The binder, a nanobody, covered a surface where a short helical stretch and its flanking loops lie beside several strands, mixing exposed hydrophobic side chains with acidic ones. The target was a ParB/Sulfiredoxin domain-containing protein from Bacteroidota. All structures and binding outcomes here came from computational prediction, and none was measured in an experiment.

Target sequence: MELSLEEIEDRFNRIGKKTEKDKKHEEIFQAFELSTHKAVIPLWHTENKDIDLKKQSNDVPEIFCGVGFTILQNIDIEMLFTKIDVGNSEMFIEKELYNTSLLGEKISEIINHWENNEKLIPPTITINEINSERPLFPTDGKHRINVAHYFGATRIPILVYNQELKKVKEILL

Starting nanobody: QVQLVETGGGLVQPGGSLRLSCTASGFTSGIIRMTWYRQAPGKQRELVAVIIIPDDTTNYTDSVRGRFTISRDNTKNMVYLQMNSLKPEDTAVYYCNVNRGDSWGQGTQVTVSS

Co-folded model of the target and the binder:
Amino acid sequence: MELSLEEIEDRFNRIGKKTEKDKKHEEIFQAFELSTHKAVIPLWHTENKDIDLKKQSNDVPEIFCGVGFTILQNIDIEMLFTKIDVGNSEMFIEKELYNTSLLGEKISEIINHWENNEKLIPPTITINEINSERPLFPTDGKHRINVAHYFGATRIPILVYNQELKKVKEILL
Amino acid sequence: QVQLVETGGGLVQPGGSLRLSCTASGFTSGIIRMTWYRQAPGKQRELVAVIIIPDDTTNYTDSVRGRFTISRDNTKNMVYLQMNSLKPEDTAVYYCNVNRGDSWGQGTQVTVSS
């Protein structure tokens, strides 16, 4: 069964009502399909006081309390790509930031934030002991890394838990 | 000082199941990672499974993926390793670890006898 994008949208509209978020996603996605999208500048929170890790999880366990983190500034994004393990997923090709996966809404959300000059939390990078050739793992922010790279970022901040800071620096710096 | 206690090992037939438990105490900083390792006689200690807190991101070495499940109790500093479809090559002493630290418990012996 092959449906055009317009036919899919018509079915969605008839089954349920679109939210403002859905409309914004479709607007941004269509701009990419038509090659009329705006360039955006990735913006990040760069200070610890602006980041609340407890809000990133539905249930923060007591044993996590007291965990500190450090933001490493100006990490070379291409070097980061050589060290992170994203499973079978490859980083998206710049011209095809969107694909047929369910990632499209997350990508649009990131672009919308940056179009409005809103800062996002840096990706969280942890040690991956399972794959020595890809010794880092993004526990959060894989989509943000991809979108930043697509829009030409060469350096980004990353968030690292203090318990892993020394080892992550050894890998990246 | 950190103390790690592993329990739940035993002798089991191939295809059987075991559930290992690990309790961590004495830590002076928060826990972001709990890991199961194993060591078979004459071999080096190898990673089995990891859980990253707070979002419970998990990962496994390829030899156990789909058979073993790491989990934790949200209200306790305990981590579990559910081991299903056990094979003789899973025979080892299993150890848990916190934050990739230097502290180790005595481990718990798992023996899968054909």
């Amino acid at each position: 069964m092959e449906l055009s994008l317009e036919e899919i949208e018509d079915r969605f509209n008839r089954i349920g009502k679109k939210t403002e978020k859905d409309k914004k996603h479709e607007e941004i996605f269509q701009a990419f399909e038509l090659s009329t999208h705006k360039a955006v500048i990735p913006l990040w929170h760069t200070e610890n006081k602006d980041i609340d890790l407890k809000k990133q999880s539905n249930d923060v366990p007591e044993i996590f309390c007291g965990v500190g983190f450090t933001i490493l500034q100006n990490i070379d994004i291409e070097m980061l790509f050589t060290k992170i393990d994203v499973g079978n997923s490859e980083m998206f090709i710049e011209k095809e930031l969107y694909n047929t996966s369910l990632l499209g809404e997350k990508i649009s959300e990131i672009i919308n934030h940056w179009e409005n000059n809103e800062k996002l939390i840096p990706p969280t990078i942890t040690i991956n002991e399972i794959n020595s050739e890809r010794p880092l793992f993004p526990t959060d922010g894989k989509h943000r890394i991809n979108v930043a790279h697509y829009f030409g970022a060469t350096r980004i901040p990353i968030l690292v838990y203090n318990q892993e800071l020394k080892k992550v620096k050894e890998i990246l710096l | 000082q950190v103390q790690l206690v592993e329990t739940g090992g035993g002798l089991v037939q191939p295809g059987g199941s075991l559930r290992l438990s690990c309790t961590a105490s004495g830590f002076t900083s928060g826990i972001i990672r709990m890991t199961w390792y194993r060591q078979a006689p004459g071999k080096q200690r190898e990673l089995v499974a990891v859980i990253i807190i707070p979002d419970d991101t998990t990962n496994y070495t390829d030899s156990v993926r789909g058979r073993f499940t790491i989990s934790r109790d949200n209200t306790k500093n305990m981590v579990y390793l559910q081991m299903n479809s056990l094979k003789p090559e899973d025979t080892a002493v299993y150890y848990c670890n916190v934050n990739r630290g230097d502290s180790w418990g005595q481990g718990t012996q798992v023996t899968v006898s054909s």

Residues are numbered sequentially along each chain, not by an antibody scheme. Every swap was made in the nanobody, on the best design so far.

## Variant 1: G30I and I32Y

In CDR1, G30 made a backbone hydrogen bond to the target's Q163, and I32 lay against the target's F64, V67, Y161 and E164. Swapping them for isoleucine and tyrosine greatly reduced predicted binding. No reliable complex emerged, and the pair was dropped. Both swaps added bulk, so crowding of the loop was a possible cause.

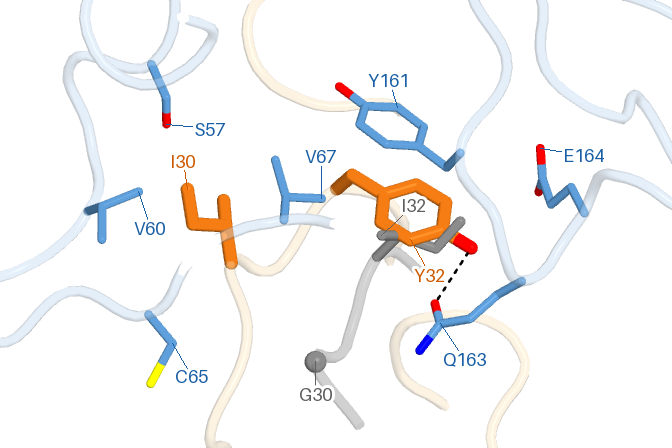
G30I and I32Y near the target's V67, Y161 and Q163, with old side chains gray, new ones orange and target residues blue. These views use one predicted model apiece and draw its polar contacts as dashes; the text follows the consensus of the predictions, so the two can differ.

## Variant 2: I32H and P54N

Histidine replaced I32 in its largely hydrophobic site, and asparagine replaced P54, a CDR2 residue resting on the target's S57 and F64. This variant was expected to be a far weaker binder and could not be placed with confidence. Both swaps put polar groups near the target's F64, where burying them may have been costly.

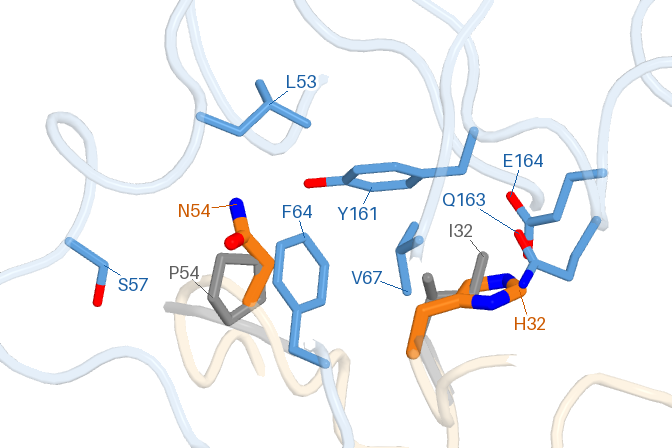
I32H and P54N laid onto the earlier design's pose, with the target's S57, F64, V67 and Y161.

## Variant 3: T57V

T57 in CDR2 sat against the target's F137 and T139. With valine in its place, predicted binding improved, and the swap was carried forward. V57 touched the same two residues. Valine has nearly the shape of threonine, with a methyl in place of the hydroxyl, so the gain probably came from presenting a fully nonpolar surface to the aromatic ring.

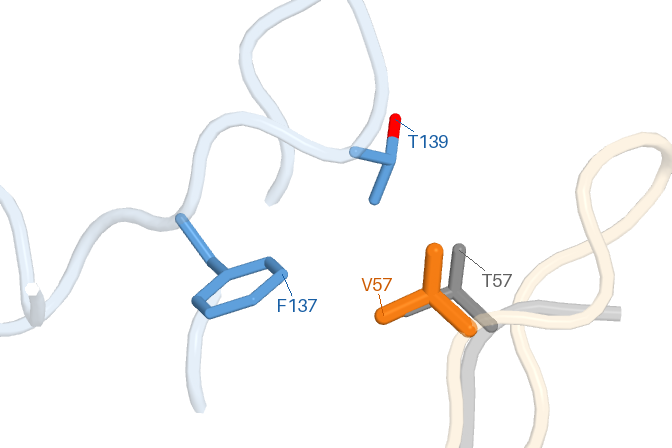
T57V beside the target's F137 and T139.

## Variant 4: G30D and I32N

Aspartate went in at G30, the backbone partner of the target's Q163, and asparagine at I32, next to the target's F64 and V67. The pair was predicted to diminish binding sharply, and the binding mode became uncertain. A charge and an amide were plausibly poor matches for this nonpolar patch, though their effects could not be separated.

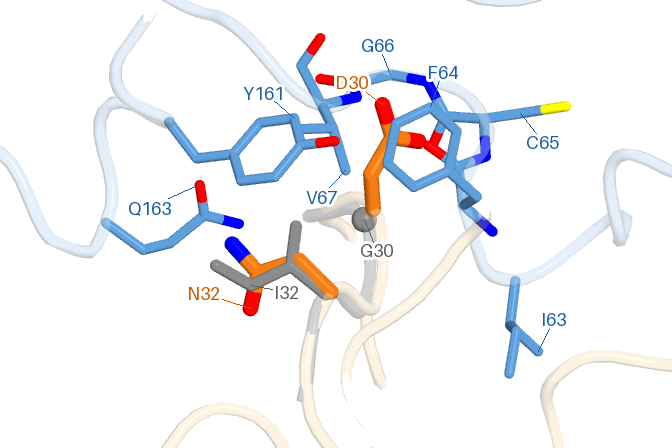
G30D and I32N laid onto the earlier design's pose, with the target's F64, V67, Y161 and Q163.

## Variant 5: G30E and I32Y

The same two CDR1 residues, which together reached the target's F64, V67 and Q163, became glutamate and tyrosine. The result was far inferior by the score and again lacked a dependable pose. Tyrosine at 32 had now fared badly twice, but each time alongside the loss of G30, so either change could have been responsible.

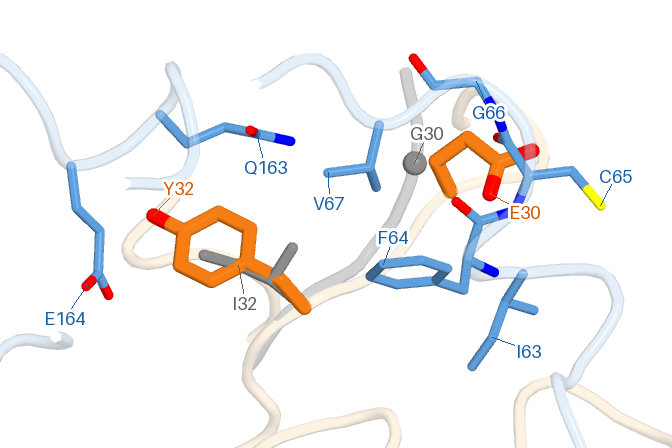
G30E and I32Y laid onto the earlier design's pose, with the target's F64, V67, Q163 and E164.

## Variant 6: F27V and R33Y

F27 in CDR1 leaned on the target's I63. R33 lay along the target's I127, hydrogen-bonded to its backbone and formed a salt bridge with the target's E164. Changing them to valine and tyrosine was expected to reduce affinity severely, and no trustworthy complex was found. Tyrosine cannot replace arginine's charge, and valine may have been too short to stand in for the phenyl ring.

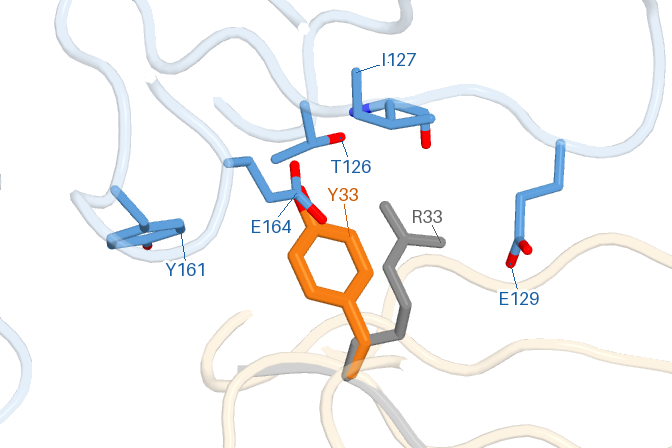
R33Y laid onto the earlier design's pose, with the target's I127, E129 and E164.

## Variant 7: I53L and D55N

In CDR2, I53 contacted the target's P61, I63 and F64, while D55 sat close to the like charge of the target's D140. Leucine and asparagine in these positions were predicted to boost binding, and both were kept.

L53 retained the same three partners, and N55 gained a hydrogen bond to the backbone of the target's T139. Elsewhere, the binder's I32 picked up the target's Q163, and its N77 lost touch with the target's I63. Trading charge repulsion for a hydrogen bond was the likeliest explanation, although neither swap was tested alone.

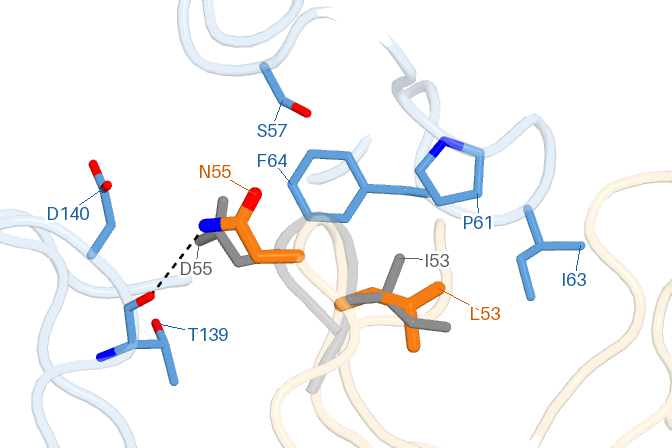
I53L and D55N with the target's P61, I63, F64, T139 and D140.

## Variant 8: G30S and R100T

Serine replaced G30 beside the target's Q163, and threonine replaced R100, a CDR3 residue that lay against the target's E129 and formed a salt bridge with it. Predicted binding was reduced, so neither swap stayed.

S30 kept the bond to Q163, touched the target's F64 and V67, and hydrogen-bonded to the target backbone at C65 and V67. However, the binder's I32 lost V67, and T100 offered E129 only a neutral hydrogen bond. The lost charge pair or the altered CDR1 packing may have outweighed the new contacts.

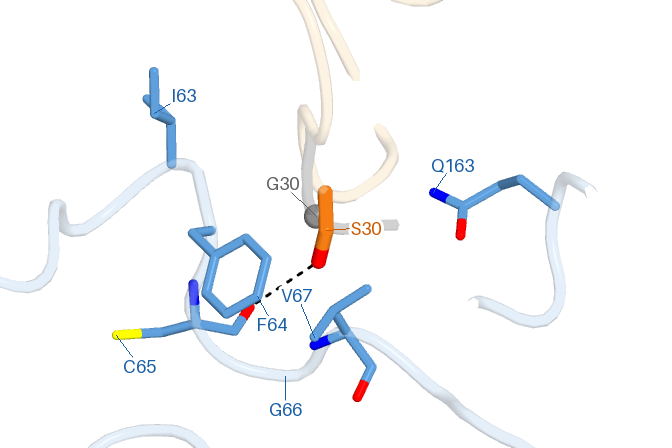
G30S with the target's F64, C65, V67 and Q163.

## Variant 9: P54M and R100Y

P54, by now resting on the target's P61 and F64, became methionine, and R100, paired with the target's E129, became tyrosine. This was expected to give a weaker binder.

M54 reached the target's L53, V60 and F64 and made a backbone hydrogen bond to its S57. Y100 lay on the target's I127 and E129 and bonded to the I127 backbone, while the binder's N99 gained a bond to the target's Q163. The salt bridge at 100 was gone, though, and three other binder residues lost contacts: I32 with F64, R33 with the I127 backbone and L53 with P61. The new interactions seemed to come at the expense of established ones.

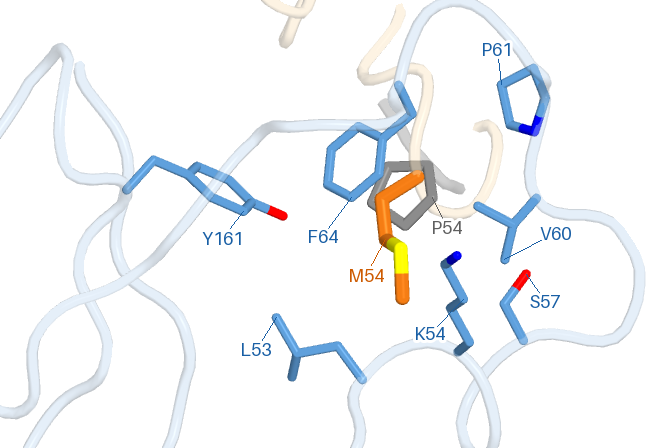
P54M with the target's L53, S57, V60, P61 and F64.

## Variant 10: T35I and N99I

T35 in CDR1 had no consistent contact with the target, and N99 in CDR3 only grazed the target's Q163. Making both isoleucine was predicted to diminish binding greatly.

I35 just brushed the target's E129, and I99 remained marginal at Q163. The losses lay elsewhere in the binder: Y37 no longer hydrogen-bonded to E129, R100 stopped packing against it, and I32 lost Q163. The added nonpolar bulk may have disturbed the polar network around the glutamate.

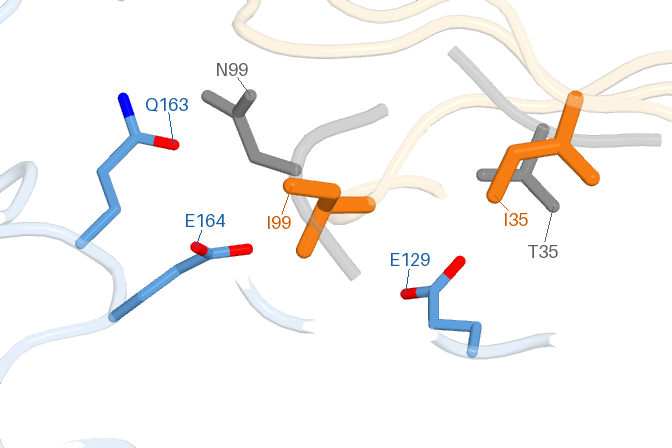
T35I and N99I with the target's E129, Q163 and E164.

## Variant 11: G30V

G30, which met the target's Q163 through its backbone, was changed to valine on its own. The swap was expected to reduce affinity. V30 preserved that bond and touched the target's F64 and V67, but the binder's I32 lost V67, just as it had with serine at 30. This suggested that a side chain here competes with residue 32 for space, and that glycine lets the loop sit more closely.

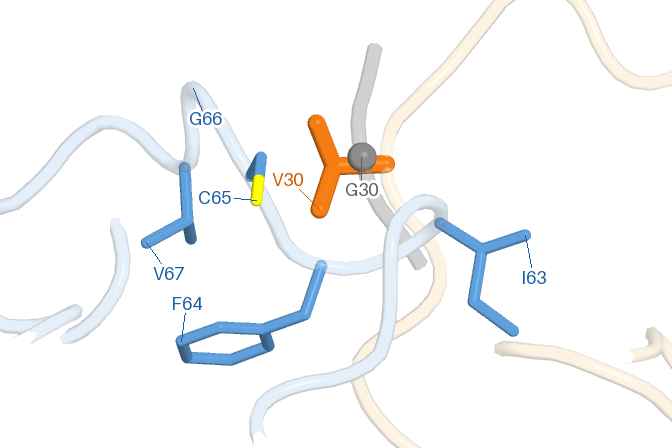
G30V with the target's F64, C65 and V67.

## Variant 12: G30F and P54F

Phenylalanine replaced both G30, next to the target's Q163, and P54, against the target's P61 and F64. Predicted binding fell steeply, with no convincing pose to inspect. Two large rings may not have fitted, and removing glycine and proline could also have reshaped both loops.

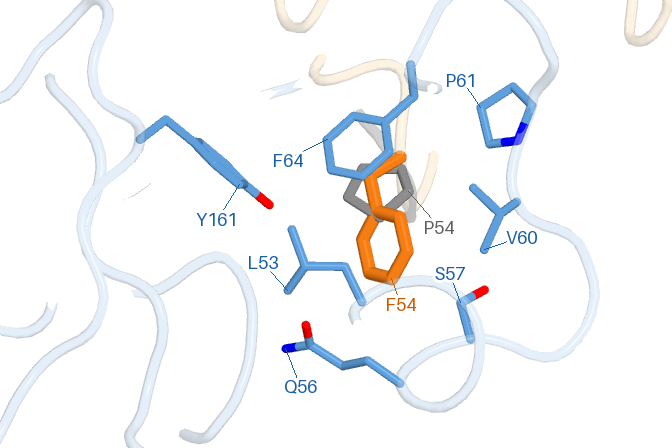
P54F laid onto the earlier design's pose, with the target's V60, P61, F64 and Y161.

## Variant 13: I52V and V57T

In CDR2, I52 touched the target's T139, and V57 touched both F137 and T139. Shortening the first to valine and returning the second to threonine proved inferior by the score. V52 still reached T139, but T57 met only F137. The result agreed with the nonpolar preference at 57 seen in variant 3, though the smaller residue at 52 may have contributed.

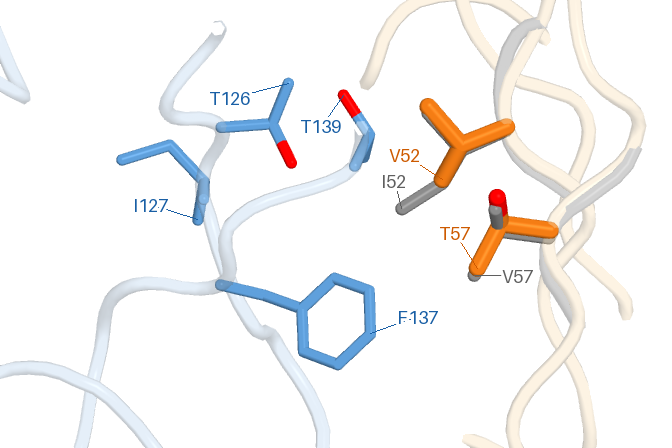
I52V and V57T with the target's T126, F137 and T139.

## Variant 14: G30S and V57M

Serine again replaced G30 at the target's Q163, this time with methionine replacing V57 on the target's F137 and T139. The combination was expected to bind more weakly.

S30 made the same contacts as in variant 8, and the binder's I32 again lost the target's V67. M57 kept both partners, and the binder's N59 gained contact with F137. Since R100 was intact here, suspicion fell more heavily on serine at 30, without clearing the methionine.

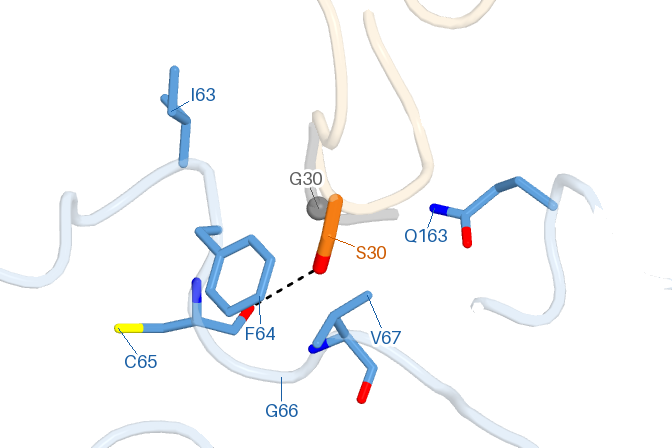
G30S with the target's F64, C65, V67 and Q163.

## Variant 15: I32V and L53F

I32 lay against the target's F64, V67, Y161, Q163 and E164, and L53 against its P61, I63 and F64. Valine at 32 together with phenylalanine at 53 was expected to enhance affinity, and this became the best design so far.

V32 gave up F64 but kept its other partners. F53 held all of leucine's contacts and added a backbone hydrogen bond to the target's Y161. The binder's P54 gained the target's V60, and framework residue R72 formed a salt bridge and a hydrogen bond with the target's D59, the latter to its backbone. The smaller residue at 32 may have made room for the ring at 53 beside F64.

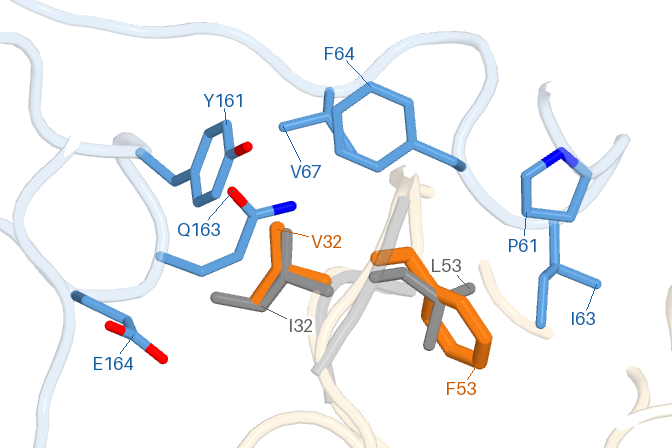
I32V and L53F with the target's P61, I63, F64, V67 and Y161.

## Variant 16: S29Y and V32M

S29 in CDR1 made only glancing contact with the target's Q163, while V32 sat on the target's V67, Y161, Q163 and E164. With tyrosine and methionine in these positions, predicted binding improved, and both were retained.

Y29 remained peripheral, and M32 had the same partners as valine. The binder's N74 gained packing against the target's D59, and its R33 lost a salt bridge to the target's E129. Flexible methionine might have filled the site better, but the contacts did not clearly explain the gain.

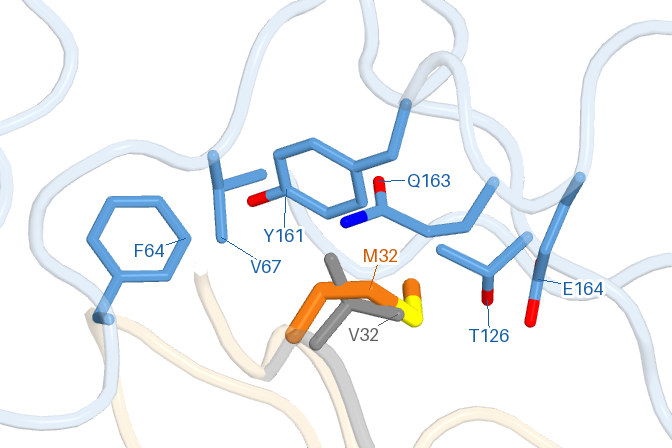
V32M with the target's V67, Y161, Q163 and E164.

## The resulting design

Variant 16 was the best overall. It differed from the start by S29Y, I32M, I53F, D55N and T57V, had a confidently modelled interface, and was expected to be a much stronger binder.

Final nanobody: QVQLVETGGGLVQPGGSLRLSCTASGFTYGIMRMTWYRQAPGKQRELVAVIIFPNDVTNYTDSVRGRFTISRDNTKNMVYLQMNSLKPEDTAVYYCNVNRGDSWGQGTQVTVSS

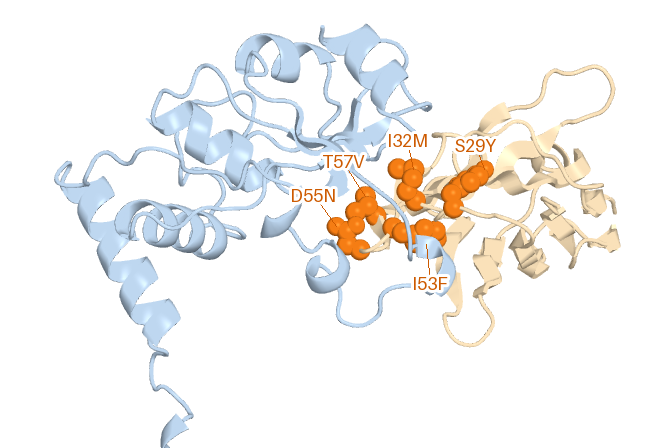
The whole final complex, with the target pale blue, the binder pale orange and side chains that differ from the start as orange spheres.

## What the target wanted

The predictions favored nonpolar side chains over the target's P61, I63, F64, V67 and Y161. The binder supplied I31, which also paired with I63 backbone to backbone, an aliphatic residue at 32, phenylalanine at 53 and proline at 54. Glycine was preferred at 30, where every variant with a replacement did worse, even when it added contacts. At the target's F137 and T139, the favored set was isoleucine at 52, valine at 57 and a neutral asparagine at 55, near the target's D140.

The target's acidic residues were met by positive charges and hydrogen-bond donors: R33 at E164, R100 and Y37 at E129, and R72 and N74 at D59. The predictions argued against adding a side chain at 30. More tentatively, since the swaps came in pairs, they disfavored polar or aromatic residues at 32, an acid at 55, isoleucines at 35 and 99, and replacing R33, P54 or R100.